Designing a nanobody against a bacterial glutaredoxin

The target is a bacterial glutaredoxin, a member of a family of small redox proteins, and the binder is a nanobody of 119 residues. Every structure here is a prediction, and every statement about binding is inferred from those predictions, with nothing measured.

Target sequence: MNMTLYHLPGCPYCARAIAKIDELELRDQVEFIAVPRPHEERAELAEITGGPVGVPTLVCRACKSEHVISDDDDAIIAHLEEKFKK

Starting nanobody: QVQLVESGGGLVQAGGSLRLSCGASGTIEILYQMGWYRQASGKQRELVASIKNDGSTNYADSVKGRFTISRDNAKNTVYLQMNSLKPEDTAVYYCKAILKHGTVYDIYWGQGTQVTVSS

Backbone model:
């Protein structure tokens, strides 16, 4: 998968990011990983970011580097539009 | 663009020492975190050691007391001093850098340097 979205079911900010993924027809490029509600159980996110574990978090490997957008649905949406919108 | 170049790997006898270096070049404002990961043949890549810009460090249990990570911010370089090496430390060692811009993290990896510890 070229991208991973860490999300929490029922979170409206996560729903905004998922809606943009659907609009751009990118589901086949995105792995969705639901995080535990307790922040202390989000070790995978902590390792990726070096600390912060908020959601939604997008990891994009479709760039020359790994591009991680942590806990920022507006930035995730802007990134997806820049990279994938015609 | 940031490039990471590892050096210092090689062949060493068990009980020996090596010092790995990783220099970061390119457009660099803030190196939030640098670190070393390793991947032995047939295994997943694992954290060895990391160091944040505030100086805080993290080590895998398997290397605590034997390995020391340090950084030279003026040179944008991280070092891994590896003492008391064991055959189990044999792996390709990768440098990782995390640059932070608000909520955006750019993660760069080096190409790796082989460390081989013979018994």

Residues are numbered sequentially along each chain, not by an antibody scheme. The starting design lays its CDR3 along a target strand, Ser65 to Ser70. Three binder residues pair with that strand through backbone hydrogen bonds: Thr103 with Ser70, Tyr105 with Val68, and Ile107 with Glu66.

Side chains in such a pairing alternate between two faces. On one, the binder's Tyr105 lies against the target's Thr49, Pro52 and Ser70, and its Ile107 against Ile48, Glu66 and Val68. On the other, the binder's Val104 meets His67 and Ile69, Asp106 hydrogen bonds to His67, and Tyr108 rests on Ser65. Thr103 also hydrogen bonds to the target's Asp72. Outside CDR3, the binder's Tyr32 and Lys52 both hydrogen bond to the backbone of the target's Gly50.

Each variant is made from the running best and compared with it. Mutated residues always belong to the binder.

1. Thr103 to Asn leaves predicted binding essentially unchanged. Like threonine, asparagine pairs with the backbone of the target's Ser70 and both touches and hydrogen bonds to Asp72, so one small polar residue seems to stand in for the other. A new contact between the binder's Tyr37 and the target's Glu47 brings no evident gain. The starting design remains the running best.

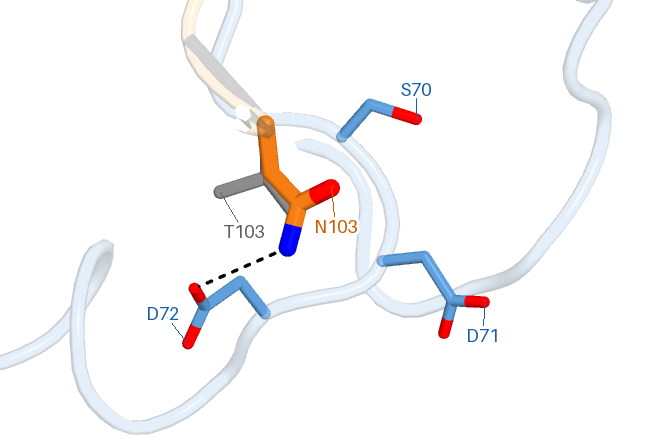
Thr103 to Asn beside Ser70, Asp71 and Asp72, with the old side chain in gray, the new one in orange and target residues in blue. Only one of the repeated predictions is pictured each time, with dashes for its possible hydrogen bonds; the discussion ignores those that don't recur across predictions.

2. Lys96 to Glu scores below the running best. This CDR3 lysine only brushes the target's Glu47 and Ile48, yet with glutamate the complex cannot be modelled reliably. Placing a negative charge near Glu47 is a plausible cause. Lys96 stays.

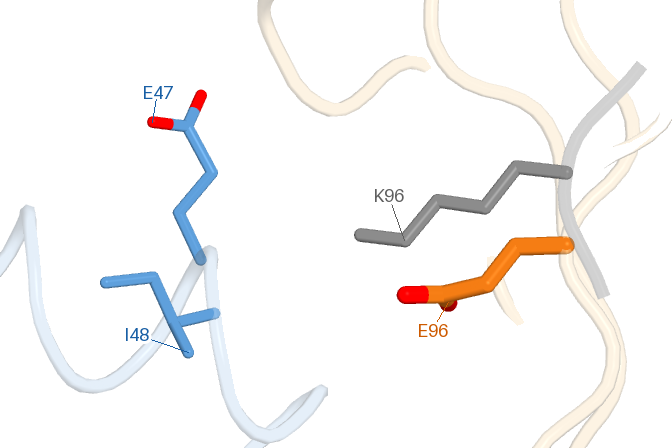
Lys96 to Glu, with the target's Glu47 and Ile48.

3. Lys96 to Gln and Tyr108 to Thr together reduce predicted binding. The first removes the positive charge near the target's Glu47, and the second removes the ring resting on Ser65. The variant has no dependable placement, and either mutation could be responsible. Neither is kept.

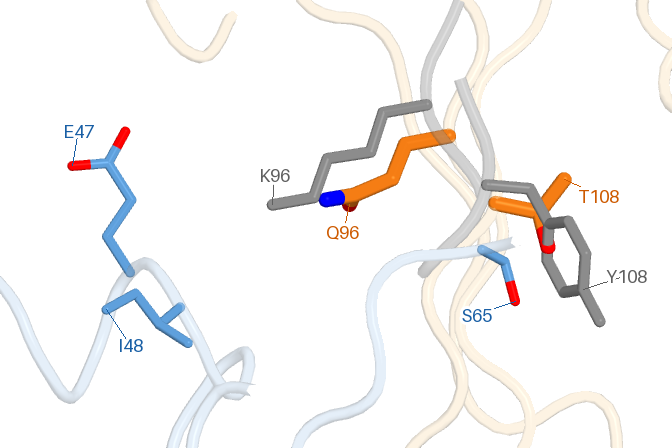
Lys96 to Gln and Tyr108 to Thr, with the target's Glu47, Ile48 and Ser65.

4. Tyr108 to Val, made alone, also scores below the running best. The contact with the target's Ser65 gives way to an uncertain binding mode. A short, branched side chain probably cannot cover this end of the strand as a broad ring does, and tyrosine is retained.

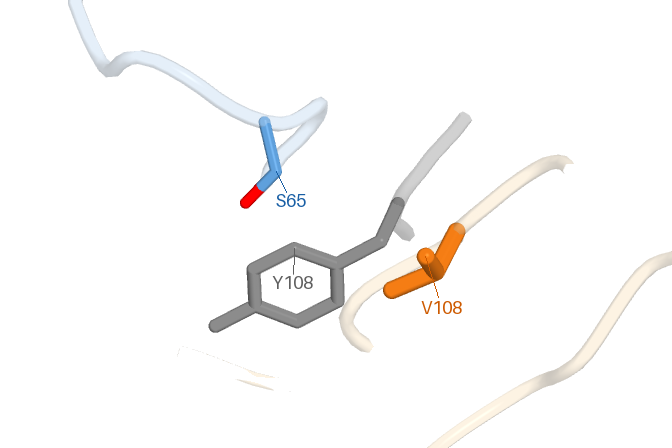
Tyr108 to Val, with the target's Ser65.

5. With Val104 to Phe, predicted binding is reduced. Valine lies against the target's His67 and Ile69, whereas the phenylalanine variant finds no convincing position. Valine's branched shape favors an extended backbone, which may count for more here than added hydrophobic surface. The mutation is dropped.

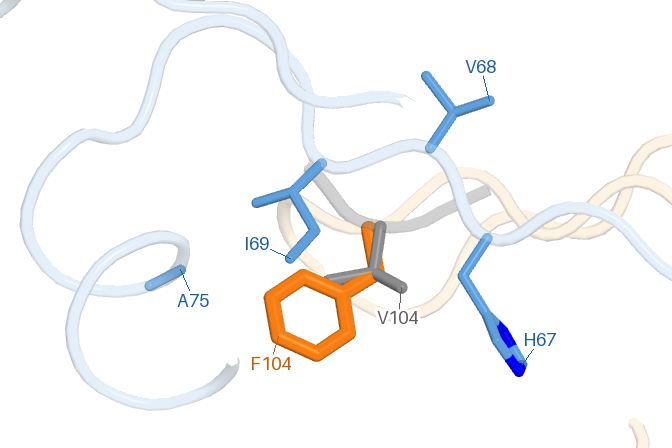
Val104 to Phe, with the target's His67, Val68, Ile69 and Ala75.

6. Ile107 to Met scores below the running best. Isoleucine fits among the target's Ile48, Glu66 and Val68, and with methionine the model loses confidence in the complex. The longer, more flexible side chain may fit this space less well, despite being hydrophobic too. Ile107 stays.

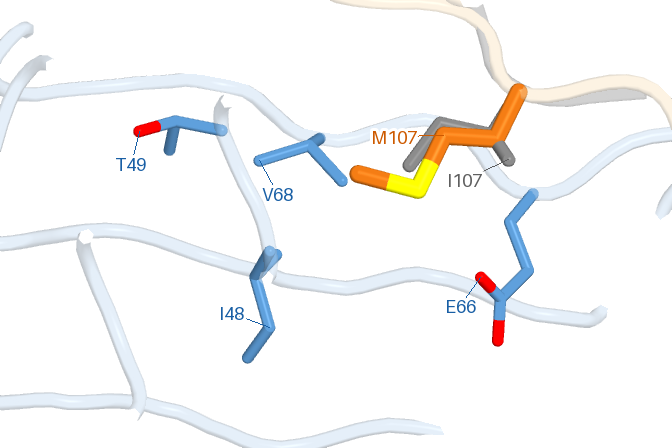
Ile107 to Met, with the target's Ile48, Thr49, Glu66 and Val68.

7. Combining Gln33 to Lys with Tyr108 to His reduces predicted binding. Gln33, in CDR1, only grazes the target's Gly50, while Tyr108 covers Ser65. Adding a charge at one site and a smaller, more polar ring at the other leaves the placement in doubt. The effects cannot be separated, and both mutations are discarded.

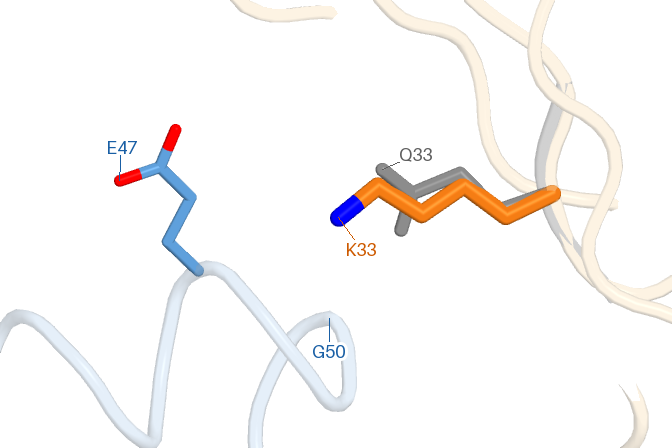
Gln33 to Lys, with the variant laid onto the earlier design's pose near the target's Glu47 and Gly50.

8. Tyr105 to Phe scores far above the running best. The ring still lies against the target's Thr49, Pro52 and Ser70, and the backbone still pairs with Val68. The binder's Tyr37 gains a contact with Glu47, but it did so in variant 1 without benefit. The contacts therefore do not explain so large a gain. One possibility is that tyrosine's hydroxyl, which shows no hydrogen bond to the target, is costly to bury. This variant becomes the running best.

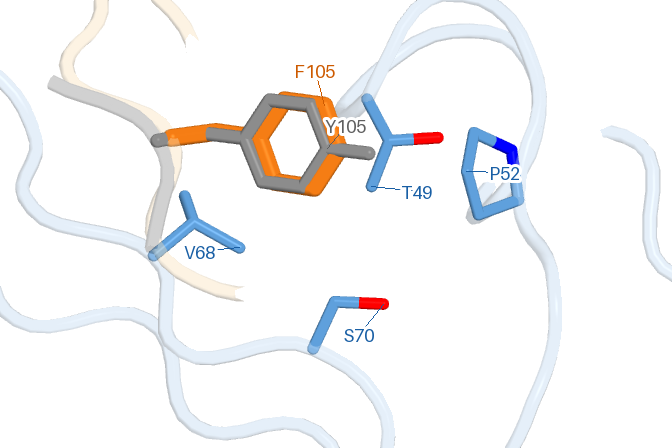
Tyr105 to Phe, with the target's Thr49, Pro52, Val68 and Ser70.

9. Ile98 to Phe with Ile107 to Val greatly reduces predicted binding. In the running best, Ile98 of CDR3 lightly touches the target's Ile48, Thr49 and Gly50, and Ile107 sits against Ile48 and Val68. The variant yields no trustworthy complex. Crowding at 98 or lost contact at 107 could each contribute, and neither mutation is carried forward.

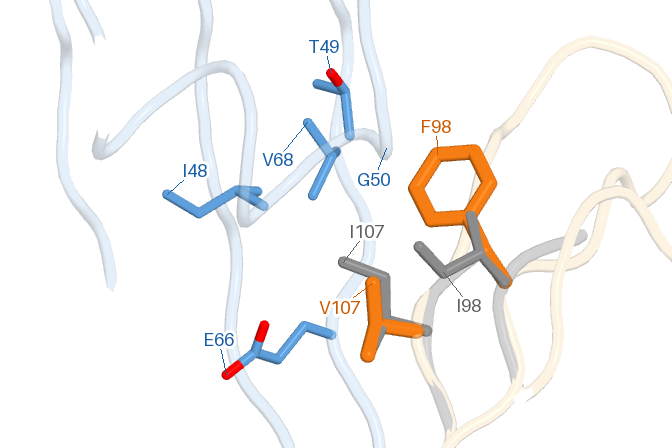
Ile98 to Phe and Ile107 to Val, with the variant laid onto the earlier design's pose near the target's Ile48, Thr49, Gly50, Glu66 and Val68.

10. Val104 to Ser with Ile107 to Trp scores far below the running best. Val104, now only in light contact with the target's His67, Val68 and Ile69, becomes small and polar, while a very large ring replaces the isoleucine beside Ile48 and Val68. No clear binding mode emerges. Either change might disturb the strand pairing, and both are rejected.

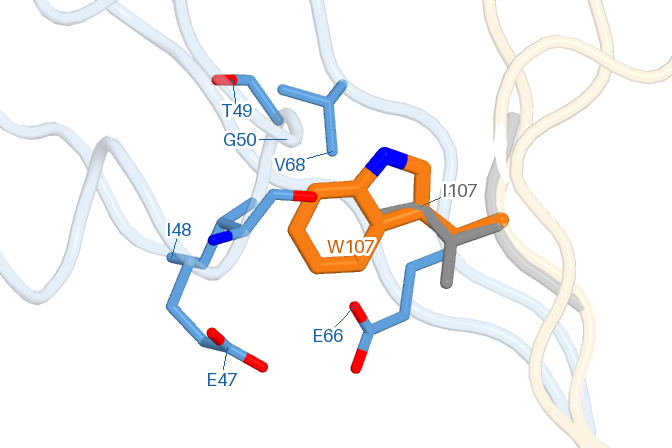
Ile107 to Trp, with the variant laid onto the earlier design's pose near the target's Glu47, Ile48, Thr49, Gly50, Glu66 and Val68.

11. After Ile98 to Asp, predicted binding is sharply reduced. Although isoleucine only skims the target's Ile48, Thr49 and Gly50, the aspartate variant cannot be placed with any certainty. A carboxylate is probably hard to accommodate beside these uncharged residues, or Ile98 may support the nanobody's own loop. Light contact does not make a position free to change, and Ile98 stays.

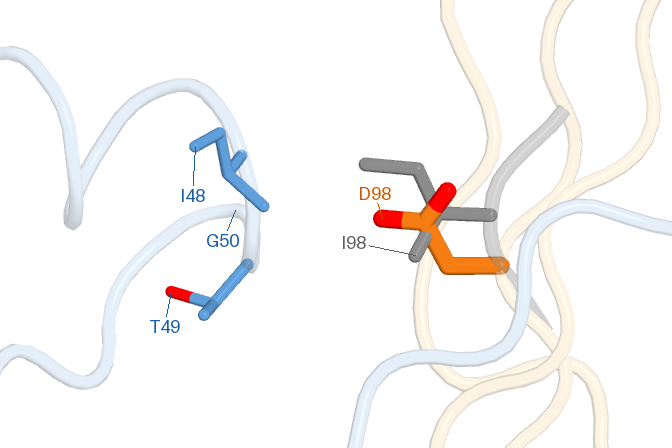
Ile98 to Asp, with the target's Ile48, Thr49 and Gly50.

12. Ile107 to Asn improves predicted binding. Isoleucine offered nonpolar contact with the target's Ile48 and Val68. Asparagine keeps the backbone pairing with Glu66, lies against that residue, and adds hydrogen bonds to it and to the backbone of Ile48. A site that looks hydrophobic thus has polar partners too, and a compact amide appears to satisfy them as neither isoleucine nor methionine can. Asn107 joins Phe105 in the running best.

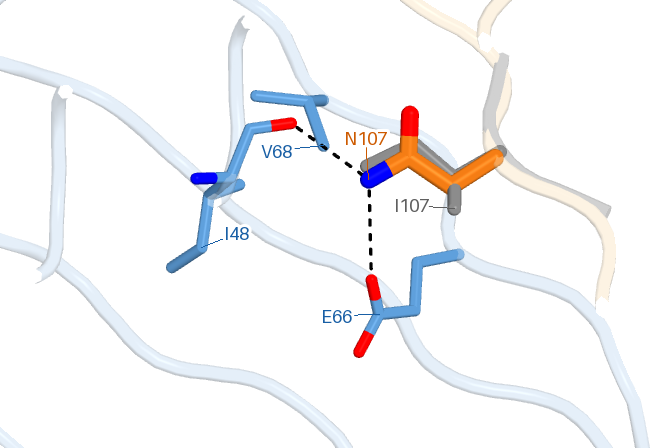
Ile107 to Asn, with the target's Ile48, Glu66 and Val68.

13. Tyr108 to Arg scores below the running best. Arginine keeps contact with the target's Ser65 and adds a hydrogen bond to it, and the binder's Phe105 gains contact with Val68. These additions do not account for the decline; perhaps a flexible, charged chain is a poor substitute for a rigid ring. Tyr108 is retained.

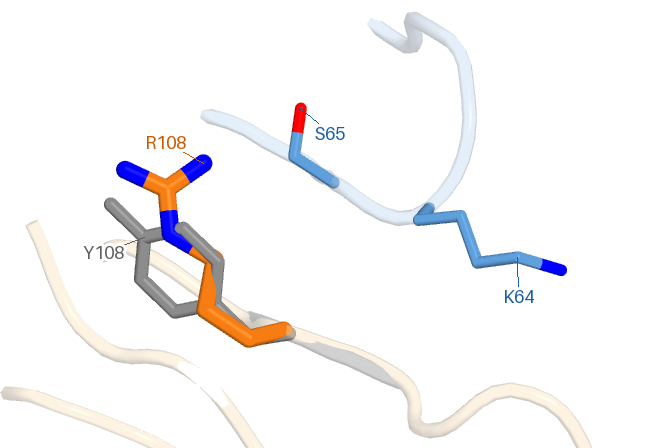
Tyr108 to Arg, with the target's Lys64 and Ser65.

14. Phe105 to Val reduces predicted binding by a wide margin. The phenyl ring spans the target's Thr49, Pro52 and Ser70, and without it the modelled complex becomes unreliable. Valine is presumably too short to fill that space, so being hydrophobic is not enough. Phe105 stays.

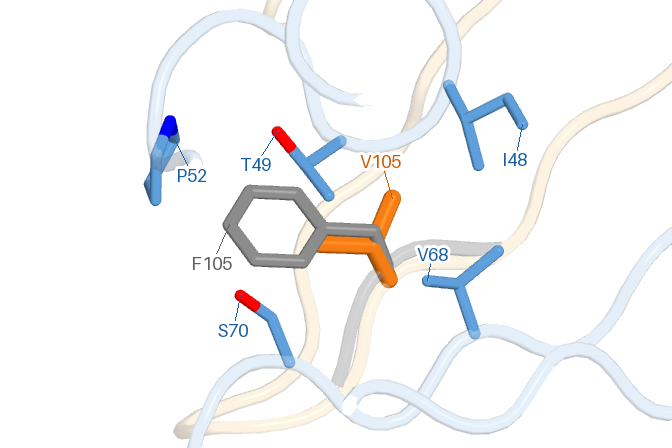
Phe105 to Val, with the target's Ile48, Thr49, Pro52, Val68 and Ser70.

15. Tyr108 to Asn scores far below the running best. Where tyrosine rests on the target's Ser65, asparagine makes only glancing contact with Lys64 and Ser65. The amide that helps at 107 seems to lack both reach and good partners one position along, on the opposite face. It is not kept.

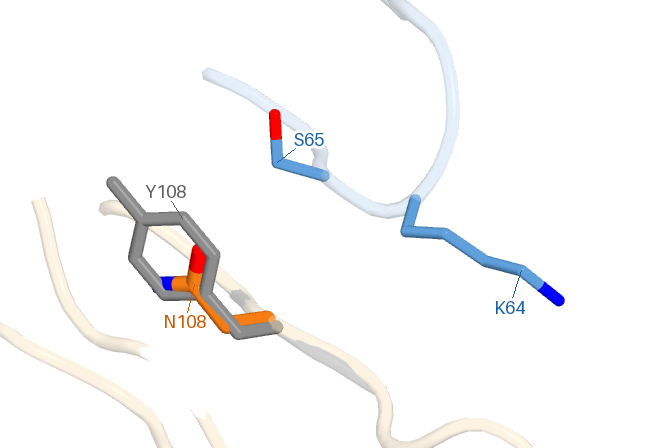
Tyr108 to Asn, with the target's Lys64 and Ser65.

16. With Val104 to Trp, predicted binding is reduced. Tryptophan makes fuller contact with the target's His67 and Ile69 than valine does, and the binder's Phe105 gains contact with Val68. However, its Thr103 no longer lies against Asp72. As with phenylalanine, extra bulk does not pay, possibly because it shifts the neighboring part of the loop. Val104 stays.

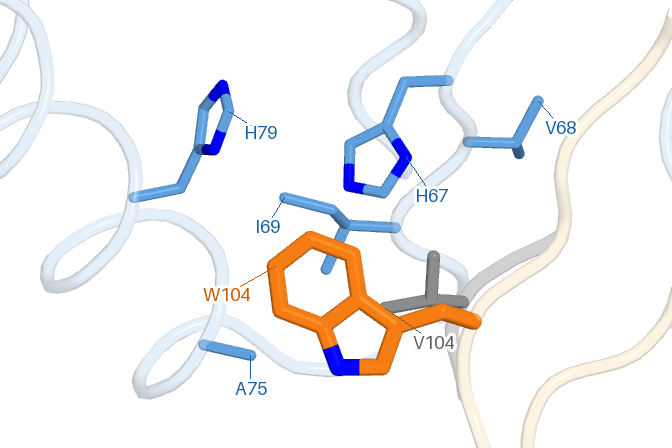
Val104 to Trp, with the target's His67, Val68, Ile69, Ala75 and His79.

17. Glu29 to Ser with Thr103 to Arg scores above the running best. Position 29, in CDR1, has no persistent target contact before or after. Arg103 keeps the backbone pairing with the target's Ser70 and trades the Asp72 contacts for a hydrogen bond to the backbone of Asp71. The binder's Ile98 also settles against Thr49, and Phe105 against Val68. Both mutations make the nanobody more positive, which may suit this acidic target, but neither is tested alone, so neither can take the credit. Both are kept.

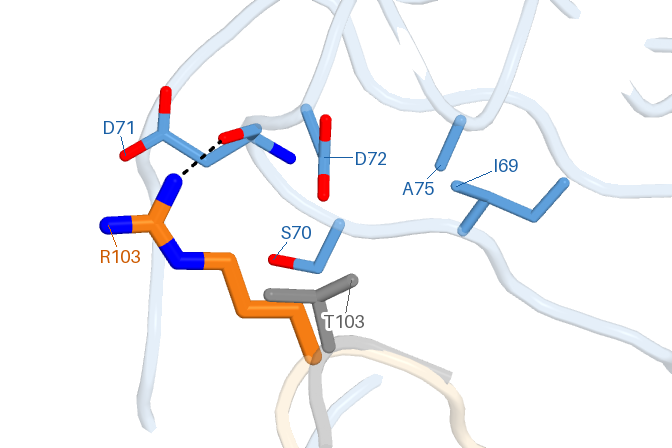
Thr103 to Arg, with the target's Ile69, Ser70, Asp71, Asp72 and Ala75.

The overall best is variant 17, which carries Glu29 to Ser, Thr103 to Arg, Tyr105 to Phe and Ile107 to Asn. Its predicted binding is far better than that of the starting design, and its interface is modelled with confidence.

Final nanobody: QVQLVESGGGLVQAGGSLRLSCGASGTISILYQMGWYRQASGKQRELVASIKNDGSTNYADSVKGRFTISRDNAKNTVYLQMNSLKPEDTAVYYCKAILKHGRVFDNYWGQGTQVTVSS

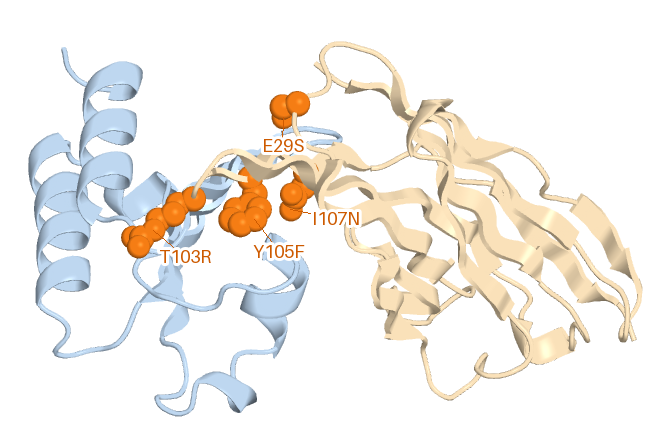
The whole final complex, with the target in pale blue, the binder in pale orange and the side chains that differ from the start as orange spheres.

The predictions favor a binder that pairs with the target's exposed strand, with backbone hydrogen bonds from positions 103, 105 and 107 to Ser70, Val68 and Glu66, extended in the final design by framework Trp109 to Lys64. On one face they favor phenylalanine at 105, against the target's Thr49, Pro52, Val68 and Ser70, and asparagine at 107, bonding to Glu66 and the Ile48 backbone. On the other they favor a compact valine at 104 and tyrosine at 108 over Ser65. Position 103 tolerates several polar side chains, with arginine in the best design.

Around this core, the binder's Lys96 and Tyr37 hydrogen bond to the target's Glu47, and Ile98 rests on Thr49. Its Tyr32 and Lys52 hold the Gly50 backbone and its Asp106 bonds to His67, though neither these three nor Tyr37 is varied. The predictions argue against acidic residues at 96 or 98, large rings at 104, a small side chain at 105, methionine at 107, and every tested replacement for Tyr108.